A binding site made mostly of loops poses an awkward chemical problem. Flexible, charged side chains must trade water for a partner, exposed backbone needs hydrogen bonds, and hydrophobic patches are scattered. Here the site belongs to an SH2 domain-containing protein from a sea star (Asteroidea), and the binder is a nanobody. All structures and binding outcomes below are computer predictions, not measurements.

Target sequence: MAKEIPAWYFGKVTKDVAHERLAGTMSGTFLVRDNETSRGSYVISMNDNGMVVDYDIRKTGRTLKIRDRDFADLDALIGYYQKYPLDTITLDTPCSKEGMPSPPISPSWHK

Starting nanobody: QVQLQESGGGLVQPGGSLRLSCAASGSSISKYDIGWYRQDPGKGRELVALIETDGDTAYAGSVKGRFTISRDNAKNTVYLEMSSLKPEDTAVYYCNADGSSYSGPRNDFWGQGTQVTVSS

Computed backbone of the complex, before any changes:
């Protein structure tokens, strides 16, 4: 059975694109993107009371680590922080994938 | 090192179909997780389909049921079959090959893209 990509998973998008998409959203709006430099690692970007903040998720062996807590996989990590605050608020609403217009981002990661 | 070349884009009417190809050279496509991304001028980049090395697939909700990703190891190529195309699917489509490696901080590669235009 083919899976659906989670609504919050944006893959290989840059920090600037993530921050632009989250600007002006409600507090608790978030997305997850691939880390730009470290394979198997991710970043949560979230609007926290009008400020977009980034949280690194680092791959450590077979687990993912955020702050001081380990998780078996990304689904477990995100599910936990949808119930418990990451800092002050939970991950509430996945950011819409319907894009606000932005300049096209070339594959500059490979220049 | 893998090099990727997309093809199969073009102009198509709404409701039409296209098949995109991502042909690999320099290494076997079977060693990589492959993703299709699309980028429309004035919109952000969107991940639309993934196929993992084990053959598992995943799709964005906006294309699920209309797009099918597949891999042909004999031809060293990944395909994106697109049906029931809508004007909203208009974009440059890129394939990405992501190799899981313990060593080497970056191990992903991009093609140059192929334009898909859906309009009357």
């Amino acid at each position: 059975m083919a899976k659906e990509i989670p609504a919050w998973y944006f893959g290989k998008v840059t920090k600037d694109v993530a921050h632009e998409r989250l600007a002006g959203t409600m507090s608790g709006t978030f997305l997850v993107r691939d880390n730009e430099t470290s394979r198997g690692s991710y970043v949560i970007s979230m609007n926290d009371n009008g400020m977009v903040v980034d949280y690194d998720i680092r791959k450590t062996g077979r687990t993912l680590k955020i702050r001081d807590r380990d998780f078996a996989d990304l689904d477990a990590l995100i599910g936990y922080y949808q119930k418990y605050p990451l800092d002050t608020i939970t991950l509430d609403t996945p950011c819409s994938k319907e894009g606000m217009p932005s300049p096209p981002i070339s594959p500059s990661w490979h220049k | 090192q893998v090099q990727l070349q997309e093809s199969g884009g073009g102009l198509v009417q709404p409701g039409g179909s296209l098949r995109l190809s991502c042909a690999a050279s320099g290494s076997s496509i079977s060693k990589y997780d492959i993703g299709w991304y699309r980028q429309d001028p004035g919109k952000g980049r969107e991940l639309v389909a993934l196929i993992e090395t084990d053959g598992d697939t995943a799709y964005a909700g906006s294309v699920k049921g209309r797009f099918t990703i597949s891999r042909d190891n004999a031809k060293n190529t990944v395909y994106l079959e697109m049906s029931s195309l809508k004007p909203e699917d208009t974009a440059v489509y890129y394939c990405n090959a992501d190799g899981s490696s313990y060593s080497g901080p970056r191990n992903d590669f991009w093609g140059q893209g192929t334009q898909v235009t859906v309009s009357s």

Numbering is sequential, not by an antibody scheme. Mutations are always in the binder, and target residues are labelled as such. Initially, CDR2 pairs with the backbone of target K3 and I5, framework L47 rests on target I5 and Y9, and Y37, N96, D98, D108 and W110 surround target K12. Each mutant is built on and compared with the reference, the best design so far.

T57I changes a CDR2 residue whose backbone hydrogen-bonds to that of target K3. The predicted verdict is neutral. Isoleucine keeps the bond, which needs no particular side chain, and adds contact with target A2 to no evident benefit.

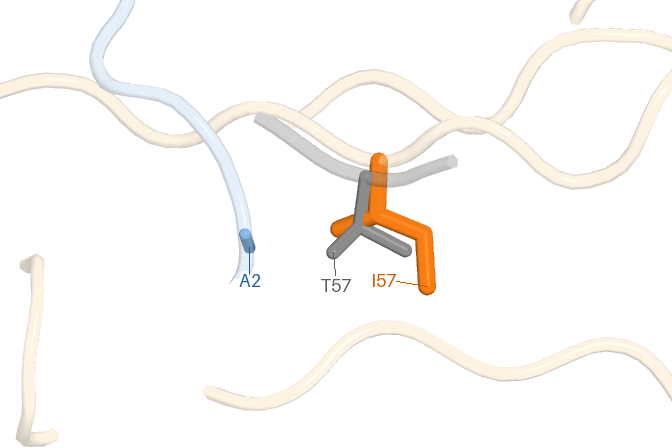
T57I beside target A2, with the old side chain gray, the new one orange and target residues blue. These views use one predicted model apiece and draw its polar contacts as dashes; the text goes by what most predictions agree on, which may be fewer bonds.

R106L replaces a CDR3 arginine that grazes target E36, T37 and R39. There is reason to expect binding to be neither stronger nor weaker. Leucine lies against target E36 and R39, while N96 loses contact with target K12, so gain and loss may cancel.

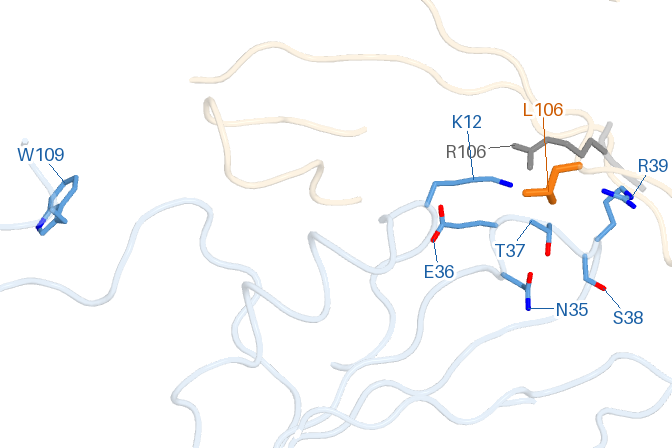
R106L with target K12, E36, T37 and R39.

In Y59K+D98E+P105R+N107E, the original Y59 touches target A2 and pairs with the backbone of K3 and I5. D98 forms salt bridges to target K12 and R39, P105 brushes target T37 and R39, and N107 has no steady partner. The model expects binding to hold. K59 gives up target A2, R105 meets target T37, and E107 stays free. Backbone pairing and both salt bridges survive, probably explaining the tolerance.

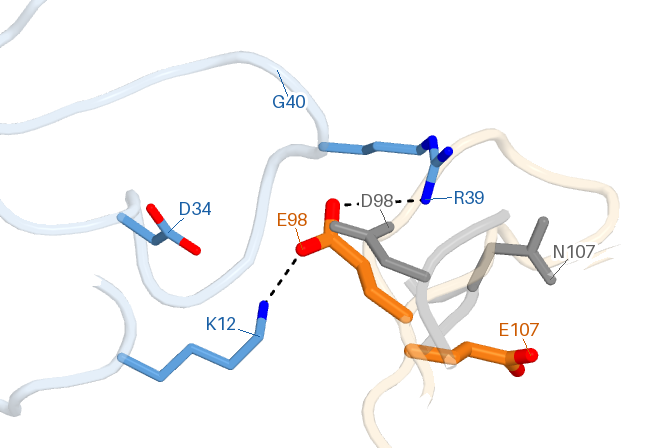
D98E and N107E with target K12, D34 and R39.

I34V+Y102D+P105D+R106P alters two residues without steady contacts and two that skim the target loop around T37. The modelled complex stays about as stable as before. Only P106 reaches the target, faintly, at E36 and T37, suggesting that these positions contribute little here.

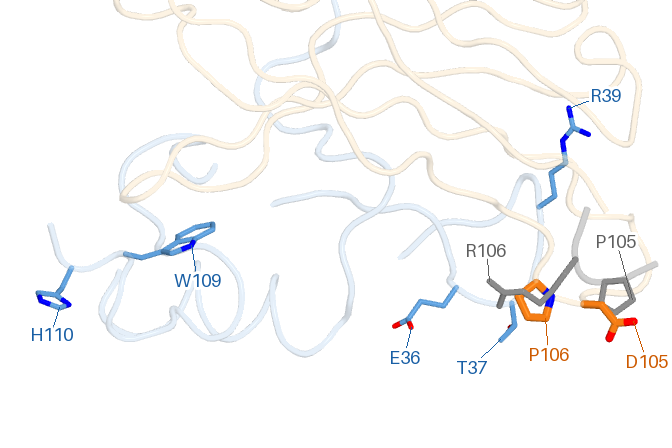
R106P and P105D near target E36, T37 and R39.

L50V shortens a CDR2 side chain resting on target I5. When it is modelled, the complex is essentially unaffected. Valine no longer reaches I5, but L47 may cover that hydrophobic patch well enough.

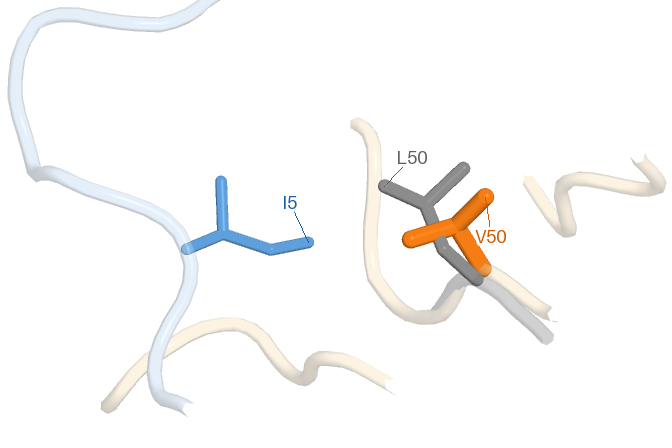
L50V beside target I5.

T57Y+G99D+R106L+N107W changes the backbone partner of target K3, two residues grazing target R39, and the unengaged N107. The prediction comes out neutral. Y57 trades its backbone bond for contact with target A2, L106 meets target E36, and D56 gains a salt bridge to target K3. D99 and W107 add little. Exposed contacts like these may be worth scarcely more than the water they displace.

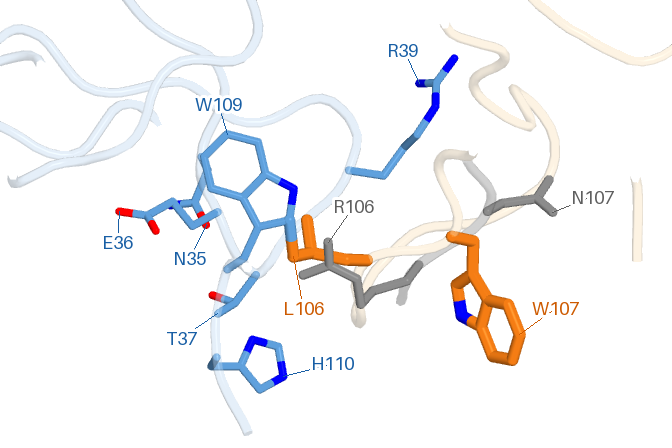
R106L and N107W near target E36, T37 and R39.

N96D+N107L changes an asparagine lying against target K12 and another with no steady contact. We can expect weaker binding. D96 makes a salt bridge to that lysine and L107 brushes it, but the pose shifts, D98 loses its bridge to it, and D108 no longer lies against it. An extra acid may compete with those already present, though neither mutation is tested alone.

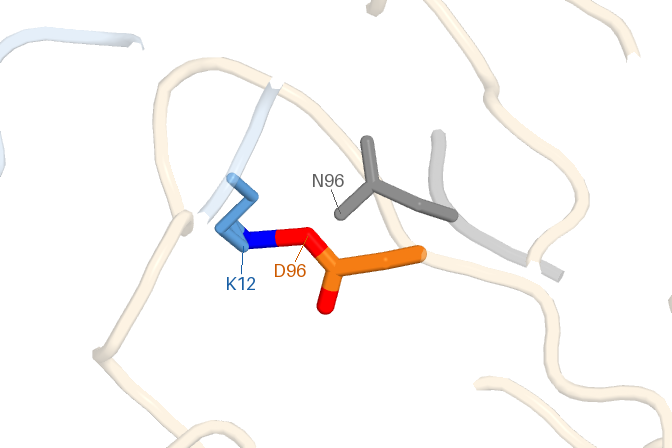
N96D beside target K12.

N96Y+D98R+R106K+D108N replaces three neighbors of target K12, including both of its salt-bridging acids, along with the peripheral R106. The model expects binding to fall sharply. No reliable pose emerges, so new contacts cannot be read. Removing the acids and putting an arginine near target K12 and R39 plausibly turns attraction into repulsion.

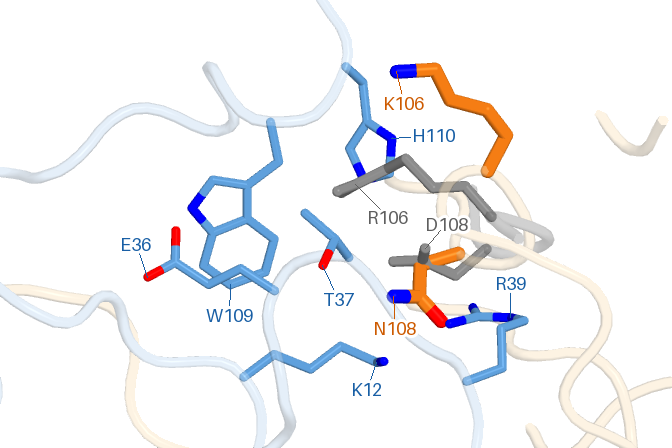
R106K and D108N laid onto the reference pose, with target K12, E36 and R39.

R106I+N107D again changes the arginine skimming target E36, T37 and R39, and its unengaged neighbor. The complex is predicted to keep its stability. I106 lies along target E36 through R39, G99 and Y102 also engage R39, and D107 remains free. More contact with this probably mobile loop need not mean a better design.

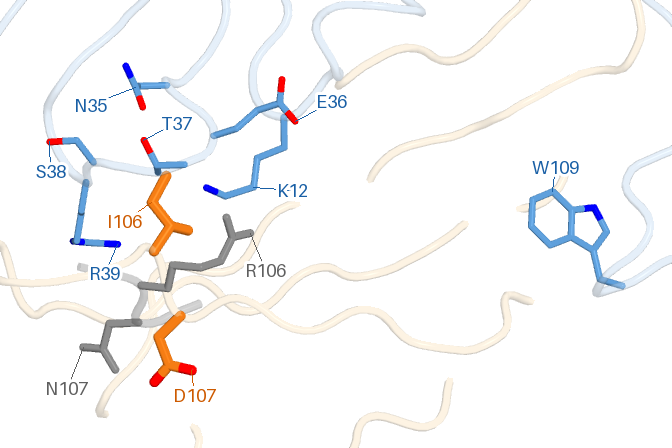
R106I and N107D with target E36, T37, S38 and R39.

D98E+R106E lengthens the acid bridging target K12 and R39 and reverses a charge near target E36. When modelled, the complex is destabilized. E98 keeps both bridges and G99 gains a hydrogen bond to target R39, while E106 loses touch with the target. Since D98E was tolerated in an earlier combination, repulsion between E106 and target E36 is a reasonable, unproven suspect.

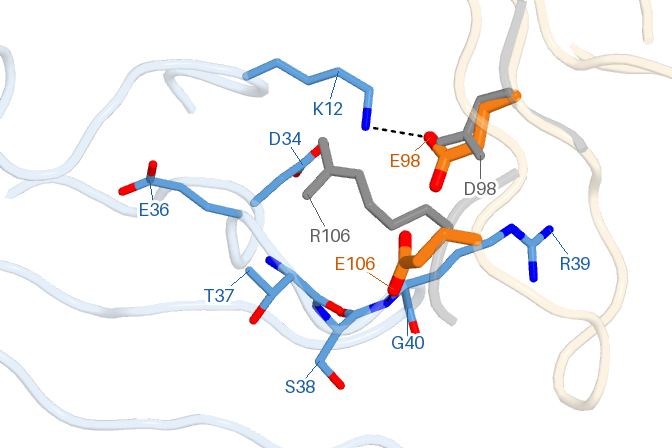
R106E and D98E with target K12, D34, E36 and R39.

A58N+P105R replaces an alanine tucked against target K3 and a proline brushing target T37 and R39. The predicted verdict is a large loss, and the model cannot place the binder with confidence. P105R was also tolerated earlier, so the larger, polar N58 may be disturbing the backbone pairing on either side of it.

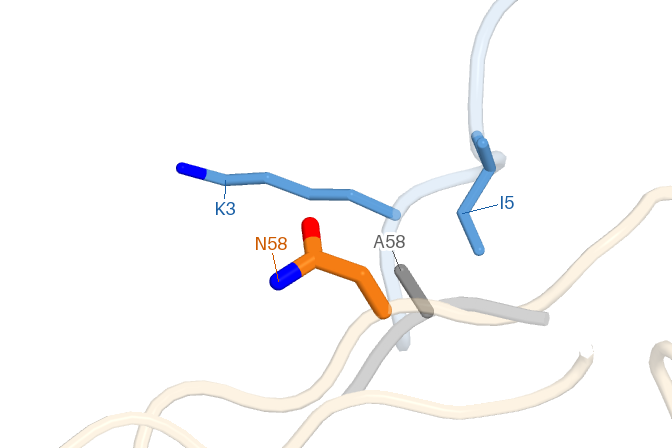
A58N beside target K3 and I5.

T57A trims the threonine whose backbone pairs with target K3. There is reason to expect stronger binding, and this mutant becomes the reference. A57 touches target K3 only lightly, so the contacts do not explain the gain. Since isoleucine here was neutral, as was a combination containing tyrosine, a small side chain may simply let the segment settle better.

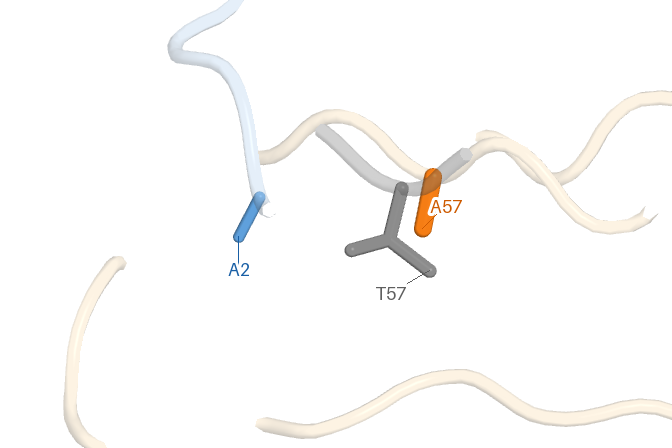
T57A beside target A2.

Y59L+D108W, built on T57A, changes the tyrosine contacting target A2, K3 and I5 and an aspartate now simply resting on target K12. The model expects binding to rise, and both mutations are carried forward. L59 preserves the tyrosine's contacts, while W108 spreads across target K12, V13, D34 and E36. The pose shifts, E46 meets target K97, and R106 loses contacts with target E36 and T37. The broad indole ring could shelter the lysine's hydrocarbon stem and the adjacent valine, but the two mutations cannot be credited separately.

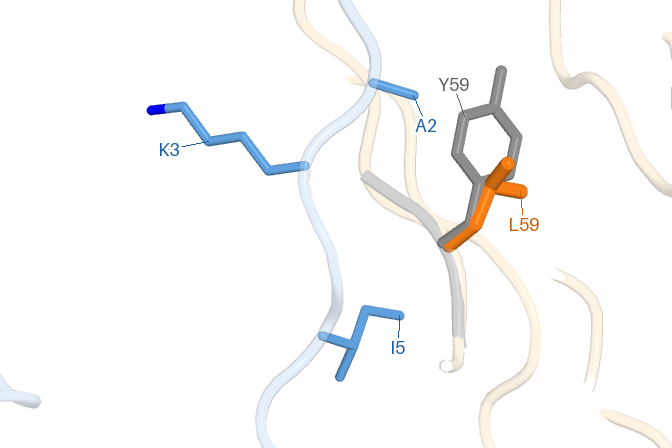
Y59L beside target A2, K3 and I5.

D33N+L59E+N96Y+R106T acts on several fronts. In the current reference, D33 forms a salt bridge to target R39, L59 lies along target A2, K3 and I5, N96 grazes target K12, and R106 engages target T37 through R39. The predicted complex weakens greatly. E59 retains its contacts and Y96 presses on target K12, but N33 loses the bridge and T106 disengages. The pose shifts, separating L47 from target F10, L50 from target I5 and K43 from target G99. Crowding by Y96 is one possible cause.

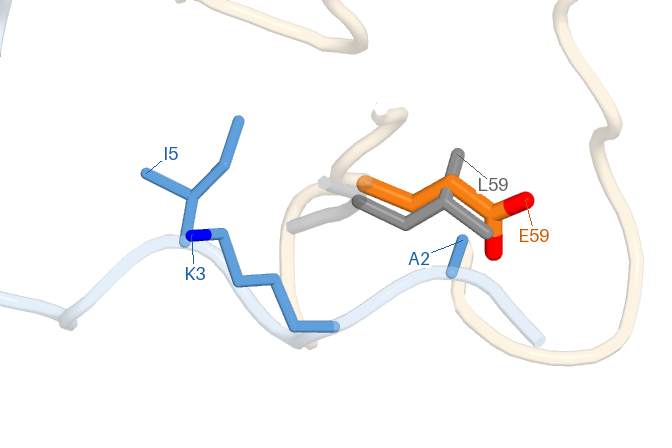
L59E beside target A2, K3 and I5.

S28D+Y32N+T53S+D54N changes CDR1 and CDR2 residues with no steady target contacts. When modelled, the complex is stabilized, and this mutant becomes the reference. N32 just reaches target R39, the others stay free, and D33 actually loses its salt bridge. These contacts do not account for the gain, which may come from loop shape.

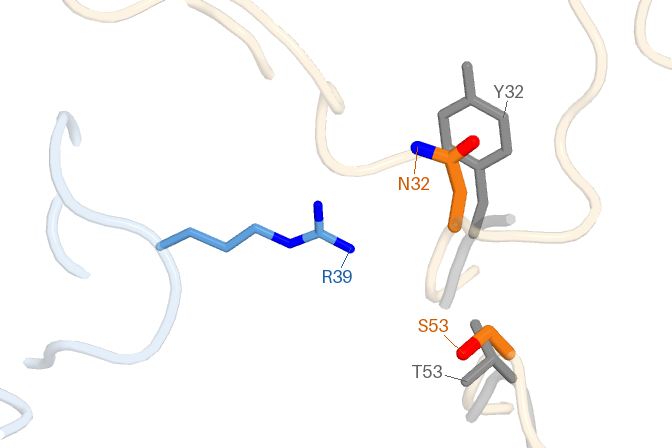
Y32N and T53S with target R39.

N32W+L59K+S100W+W108E replaces two residues grazing target R39, the leucine against target A2, and the tryptophan spanning target K12, V13, D34 and E36. Binding is predicted to be much weaker. W100 meets target R39 and D33 regains its bridge, but W32 is idle, K59 leaves target A2, and E108 touches only target K12. K43 and K64 also lose contacts. Lysine at 59 was tolerated before, so exchanging the ring at 108 for an acid near target D34 and E36 is a likely contributor.

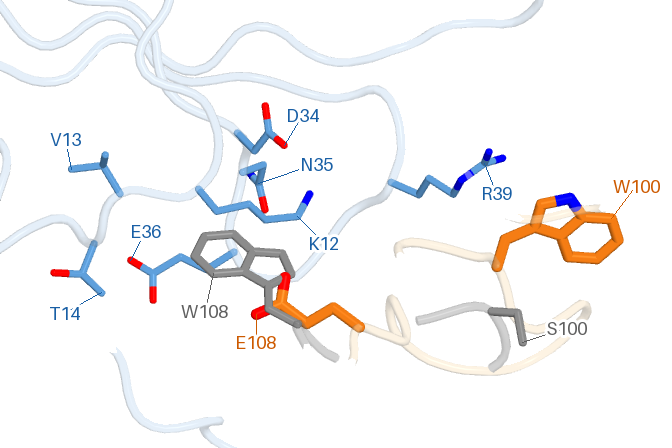
W108E and S100W with target K12, V13, D34, E36 and R39.

The best design overall carries S28D+Y32N+T53S+D54N+T57A+Y59L+D108W. It is predicted to bind far better than the starting nanobody, with a confidently modelled interface.

Final nanobody: QVQLQESGGGLVQPGGSLRLSCAASGSDISKNDIGWYRQDPGKGRELVALIESNGDAALAGSVKGRFTISRDNAKNTVYLEMSSLKPEDTAVYYCNADGSSYSGPRNWFWGQGTQVTVSS

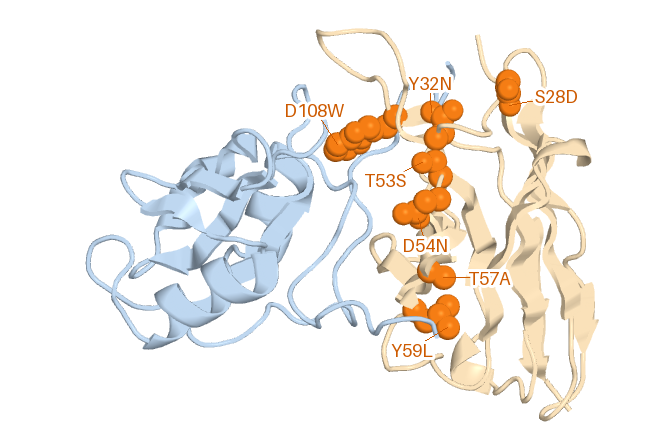
The whole final complex, with the target pale blue, the binder pale orange and side chains that differ from the start as orange spheres.

The predictions favor a binder that encloses target K12 and pairs with the target's N-terminal backbone. Around the lysine, they favor aromatic Y37 and W110, neutral N96, an acid at 98 for the salt bridge, and a broad ring at 108 that also reaches target V13. Along target A2 through I5, they favor small residues at 57 and 58, with leucine at 59, although that position tolerates variety. Hydrophobic L47 covers target I5, Y9 and F10, while framework residues 42 to 44 hydrogen-bond to target M100 and S102.

Judging mostly from combined mutations, the things to avoid are a positive charge at 98, an acid or bulky ring at 96, a larger polar residue at 58, and glutamate at 106 or 108, near the target's own acids. Simply adding contacts to the target loop from E36 to R39 brings no predicted reward.